Mutations in a minibinder against Trichomonas vaginalis alpha N-terminal protein methyltransferase 1

The target is alpha N-terminal protein methyltransferase 1 from Trichomonas vaginalis, or possibly one domain of it.

Target sequence: MSESESESENESEFIDPDEAFKIHGSTWYEVSQKHWSQQDHNVSGMLGGYPEMNVIDILSSRELIKSLVKKGMGKTRAADIAGGIGRVSKNVLSQTFEYIDLVEYIPSFVESAKQELESIVKFRGIAIGAQDWIPDTKYDLIWCQWAIMYLMDDDCINFLIRCKSSLNEHGFIVVKDNIANKSKSLPKDRAQYRELDNQINRTYKHYLELFSKSGLKLIESIPQKKWEPELLPVYTFVLQ

The starting design is a 77-residue minibinder: EEDDFDSLDEQFRFLYSILELIYNRLRRRKPSRKNRIILYALEEIYREAEDVEEEGNREQVEQLIELAEALLDFVDD

The target's site comprises a helical stretch from Pro51 to Lys66, nearby helical residues including Lys90, Ser94, Gln95 and Ile120, and a loop from Lys225 to Pro229. The binder faces it with helices 2 and 3. All structures and binding outcomes here are computed, not measured. Every mutation is in the binder and is made on the best design so far.

Variant 1. Leucine 67 to asparagine replaces a helix 3 residue that packs against target Ile58 and Leu59. We would expect weaker binding than for the starting design. No reliable pose emerges, probably because a polar amide suits this hydrophobic patch poorly.

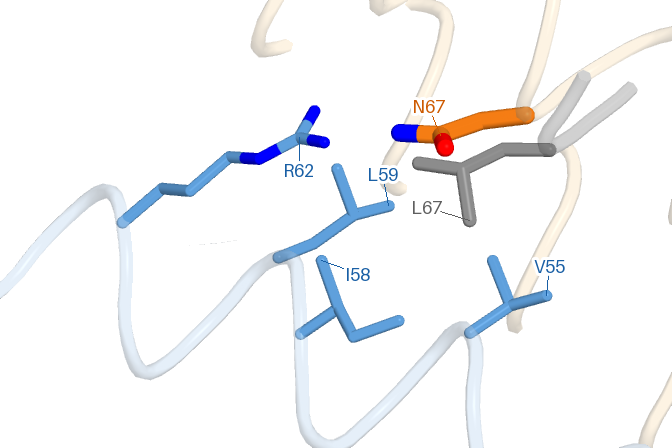
Leucine 67 to asparagine near target Val55, Ile58, Leu59 and Arg62, with the old side chain gray, the new one orange and target residues blue. These views use one predicted model apiece and draw its polar contacts as dashes; a bond that most other predictions lack is treated as absent in the text.

Variant 2. Tyrosine 40 to phenylalanine and alanine 41 to lysine alter helix 2, where Tyr40 rests on target Ile56 and Lys226 and Ala41 grazes Val55, Ile56 and Leu59. So mutated, the binder is predicted to bind less strongly. Its placement becomes uncertain. Lysine may crowd that nonpolar surface, although the two effects are not separated.

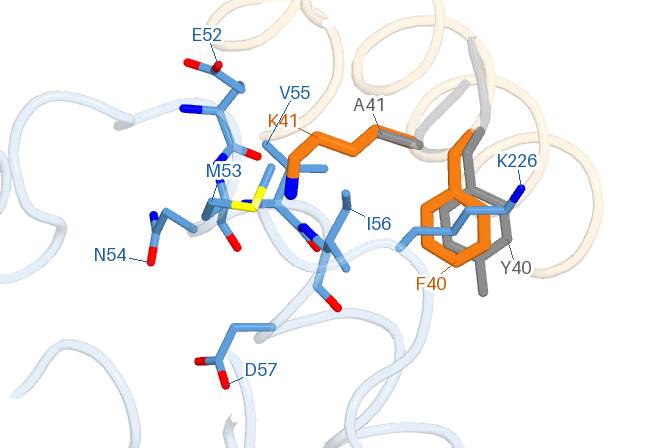
Tyrosine 40 to phenylalanine and alanine 41 to lysine, overlaid on the earlier pose near target Val55, Ile56 and Lys226.

Variant 3. Glutamate 48 to arginine (helix 2) accompanies leucine 67 to valine. Glu48 forms a salt bridge with target Arg62, and Leu67 covers Ile58 and Leu59. The predicted outlook is neutral, and neither is kept. Arg48 finds no steady partner, while Val67 packs on target Val55 and Leu59. The pose shifts, and new salt bridges from binder Arg33 and Arg36 to target Glu230 and Glu228 may offset the losses.

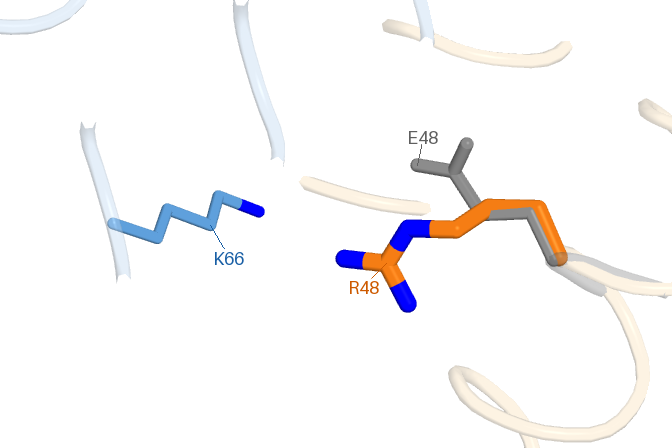
Glutamate 48 to arginine near target Lys66, with the old binder overlaid on the new pose.

Variant 4. Arginine 47 to valine (helix 2) changes a residue without a steady target contact, and leucine 71 to arginine (helix 3) changes one that brushes target Val55. The computed effect on binding is detrimental. The complex cannot be modelled with confidence. A charge beside Val55 could be responsible, as could valine's poor helix propensity.

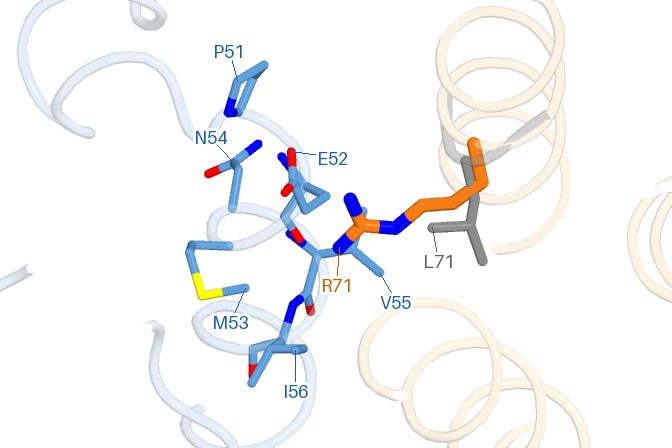
Leucine 71 to arginine, overlaid on the earlier pose near target Pro51 to Ile56.

Variant 5. Aspartate 51 to glutamine changes a helix 2 residue that pairs with target Lys66. With glutamine in place, the target is predicted to be engaged about as well as before. Gln51 makes no lasting contact, suggesting that the salt bridge adds little. The starting design remains the best so far.

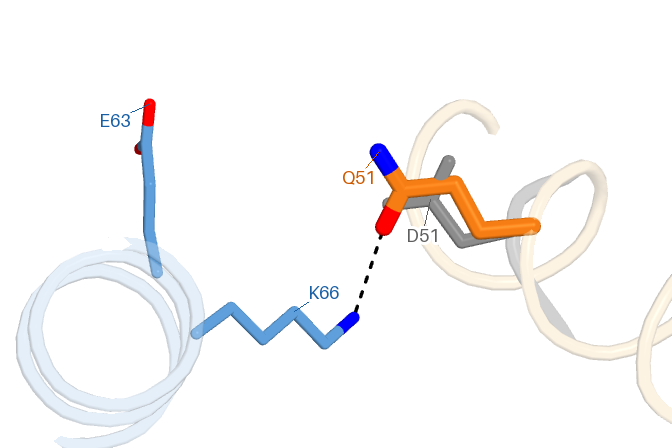
Aspartate 51 to glutamine near target Glu63 and Lys66.

Variant 6. Glutamate 44 to methionine replaces a helix 2 residue lying against target Leu59. The modelled complex binds far more tightly, and this becomes the best design so far. Met44 packs on both Ile56 and Leu59 of the target, and binder Ile38 and Ala41 gain contact with target Glu52. A flexible nonpolar chain probably covers this hydrophobic surface without the cost of burying a carboxylate.

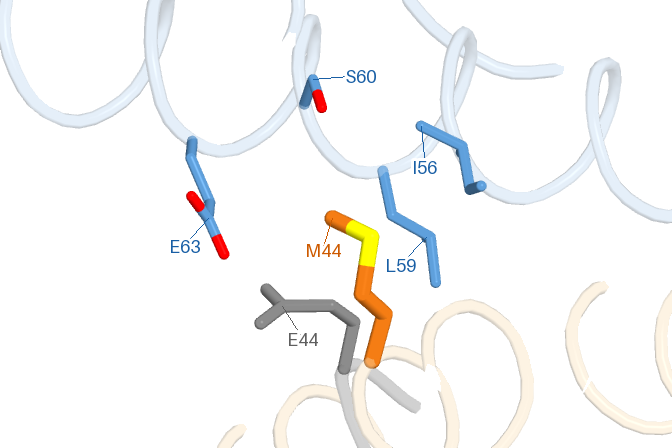
Glutamate 44 to methionine near target Ile56, Leu59, Ser60 and Glu63.

Variant 7. Glutamate 50 to lysine reverses a helix 2 charge that has no steady partner on the target. We would expect binding on par with the Met44 design, which is retained. Lys50 also stays clear of the target, which likely explains the tolerance.

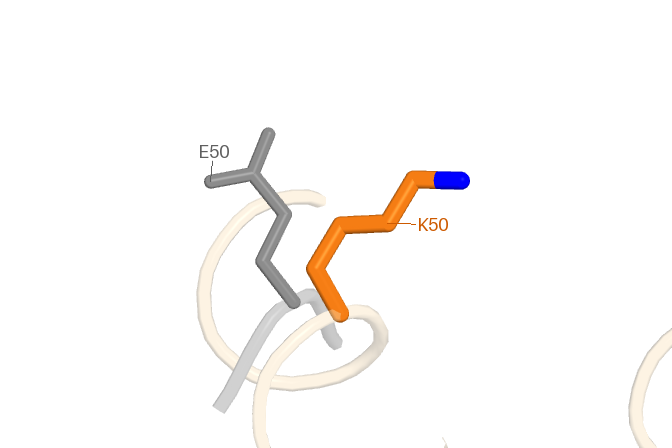
Glutamate 50 to lysine, with no target residue close enough to draw.

Variant 8. Isoleucine 37 to methionine (helix 2) is paired with alanine 70 to methionine (helix 3). Ile37 packs on target Met53, and Ala70 just reaches Pro51. With these mutations, the binder is predicted to bind less strongly. Met37 extends to target Lys226 and Trp227, and Met70 packs on Pro51 and Asn54. Binder Ala41 loses target Ile56 and binder Phe74 loses Glu52, so the added bulk may unsettle neighboring packing.

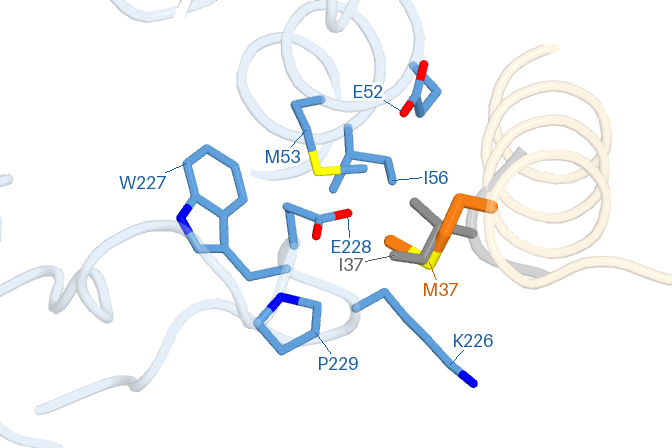
Isoleucine 37 to methionine near target Met53, Lys226 and Trp227.

Variant 9. Tyrosine 40 to glutamate comes with glutamine 63 to tyrosine (helix 3). Tyr40 packs on target Ile56 and Lys226, while Gln63 hydrogen-bonds to Arg62, Gln95 and the Lys90 backbone. The predicted outlook is strongly negative. Glu40 only skims target Lys225, and Tyr63 trades the hydrogen bonds for packing on Ile58, Arg62 and Asn91. Binder Glu66 also loses its salt bridge to target Lys90. Either the missing ring at 40 or the added one at 63 could be the cause.

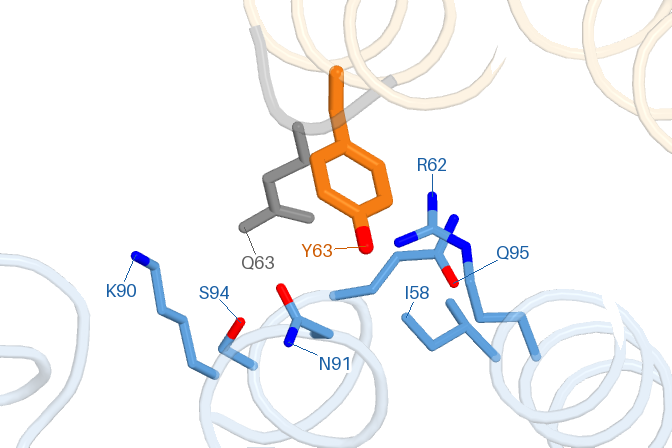
Glutamine 63 to tyrosine near target Ile58, Arg62, Lys90, Asn91 and Gln95.

Variant 10. Tyrosine 40 to phenylalanine is combined with phenylalanine 74 to leucine (helix 3). The old residues contact target Ile56 and Lys226, and Pro51 and Glu52, respectively. The computed effect is neutral, and neither is carried forward. Both replacements keep those contacts, suggesting that the hydroxyl at 40 and the ring at 74 are dispensable. This points toward Lys41 as the difficulty in variant 2.

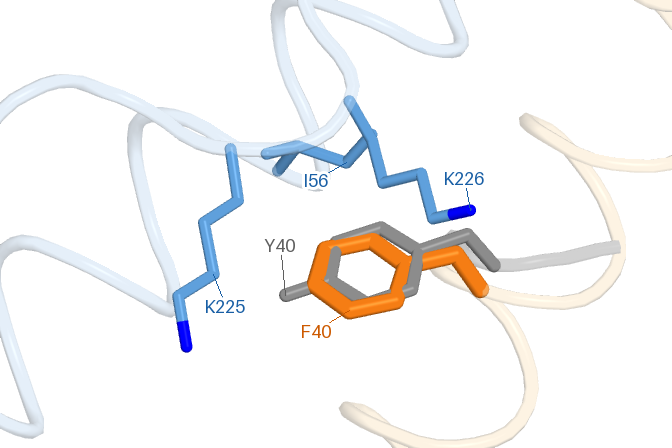
Tyrosine 40 to phenylalanine near target Ile56, Lys225 and Lys226.

Variant 11. Isoleucine 37 to tryptophan joins glutamate 48 to tyrosine. Ile37 touches target Met53, while Glu48 now lies on Leu59 and pairs with Arg62 and Lys66. With both in place, the target is predicted to be engaged far worse. Trp37 adds target Lys226, and Tyr48 packs on Leu59 and Arg62 without the salt bridges. Binder Ala41 and Phe74 lose the same contacts as in variant 8, so disturbed packing may compound the lost charge pairing.

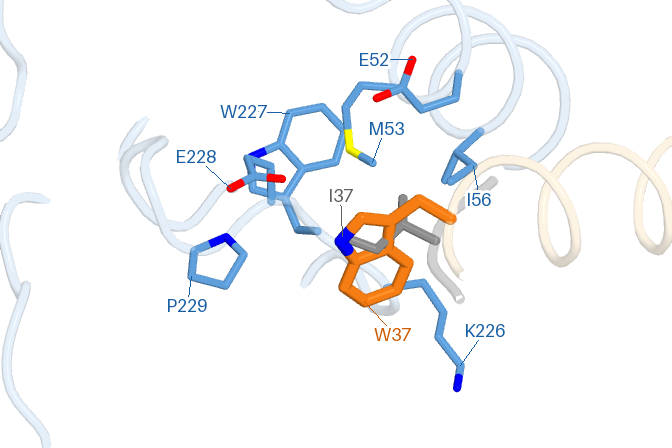
Isoleucine 37 to tryptophan near target Met53 and Lys226.

Variant 12. Alanine 41 to glutamate alters a residue now nestled against target Glu52, Val55 and Ile56. The modelled complex binds far less tightly. Glu41 still packs on Val55 and Ile56 and hydrogen-bonds to the Ile56 backbone, but binder Ile38 and Ile45 lose target Glu52 and Val55, respectively. Together with the lysine variant, this suggests a tight spot unsuited to long, charged side chains.

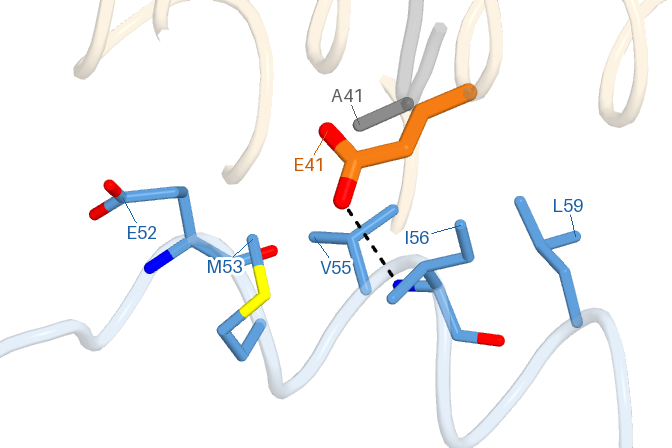
Alanine 41 to glutamate near target Glu52, Val55 and Ile56.

Variant 13. Leucine 71 to glycine removes a side chain that now packs on target Glu52. We would expect much weaker binding. Gly71 holds no contact, and binder Ile38 and Ala41 also leave target Glu52. Leucine probably supports the surrounding packing, and glycine may additionally loosen helix 3.

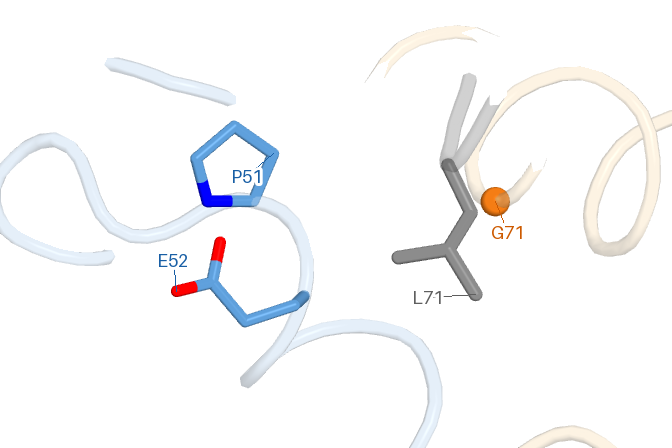
Leucine 71 to glycine near target Pro51 and Glu52.

Variant 14. Glutamate 59 to histidine and glutamine 63 to leucine both fall in helix 3. Glu59 grazes target Ile120, and Gln63 hydrogen-bonds to Arg62, Gln95 and the Lys90 backbone. So mutated, the binder is predicted to bind more strongly, and both are kept. His59 hydrogen-bonds to target Ser94 and packs on it and Ile120, while Leu63 rests on Arg62 and Gln95. The new contacts apparently outweigh the lost hydrogen bonds, though neither mutation can be credited alone.

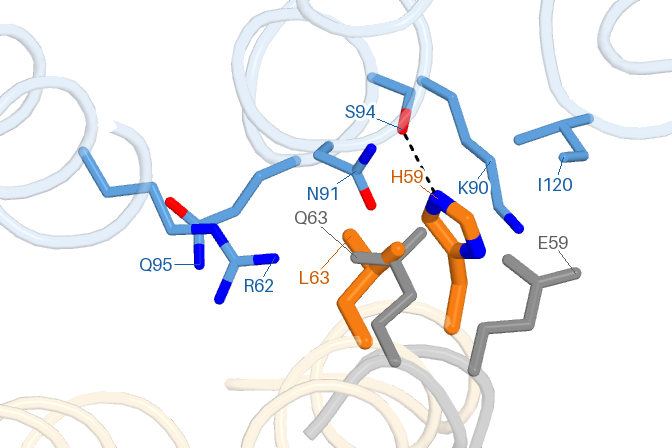
Glutamine 63 to leucine and glutamate 59 to histidine near target Arg62, Ser94, Gln95 and Ile120.

Variant 15. Arginine 36 to glutamate (helix 2) accompanies phenylalanine 74 to isoleucine. Arg36 has no steady target contact, and Phe74 packs on target Pro51 and Glu52. The predicted outlook is positive, and both are carried forward. Glu36 lightly touches target Lys226, and Ile74 preserves the old packing. Binder Ile37 gains target Glu52, while binder Arg33 loses a salt bridge to Glu228. These modest changes do not clearly explain the gain.

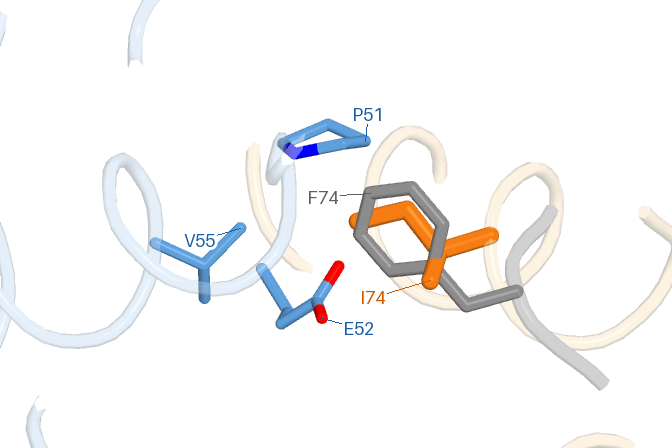
Phenylalanine 74 to isoleucine near target Pro51, Glu52 and Val55.

Variant 16. Isoleucine 37 to tyrosine is paired with glutamate 66 to glutamine (helix 3). Ile37 packs on target Glu52 and Met53, and Glu66 forms a salt bridge with target Lys90. The computed effect is neutral, and neither is kept. Tyr37 spreads onto target Ile56 and loop residues Lys226 to Glu228, hydrogen-bonding to Glu228, while Gln66 only brushes Lys90 and Asn91. Gain and loss may cancel, or both may be small.

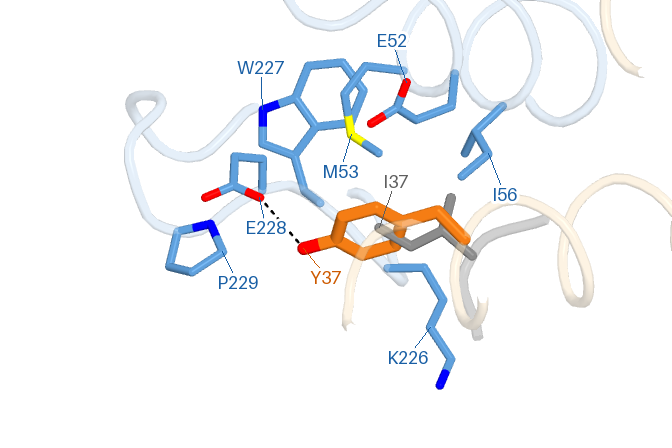
Isoleucine 37 to tyrosine near target Met53, Ile56, Lys226, Trp227 and Glu228.

The best design overall is variant 15, which carries the new residues Glu36, Met44, His59, Leu63 and Ile74. It has a confidently modelled interface and is predicted to bind far better than the starting design.

Final sequence: EEDDFDSLDEQFRFLYSILELIYNRLRRRKPSRKNEIILYALEMIYREAEDVEEEGNRHQVELLIELAEALLDIVDD

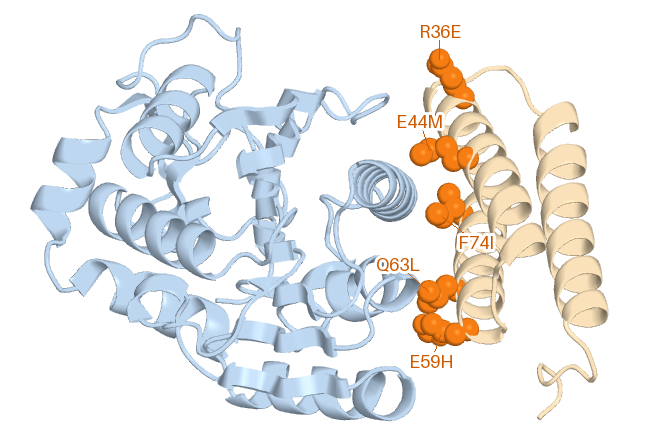
The final complex, with the target pale blue, the binder pale orange and side chains that differ from the start as orange spheres.

Against this target, the predictions favor nonpolar coverage of the helix bearing Val55, Ile58 and Leu59. On the binder, that means methionine at 44, the clearest single gain, along with Ile45, a hydrophobic residue at 67, leucine at 71 and a small alanine at 41. At one end, they favor an aromatic ring at binder position 40 against target Lys226, and a nonpolar residue at 74 against Pro51 and Glu52. At the other, they favor binder His59 and Leu63 together against target Ser94, Gln95 and Ile120.

Binder Glu48 and Glu66 complement target Arg62 and Lys90, although neither is shown to be essential, and binder positions 50 and 51 tolerate the changes tried. The predictions argue against charge at binder position 41, asparagine at 67 and glycine at 71. Larger residues at 37, tested only alongside other mutations, add contacts without any predicted gain.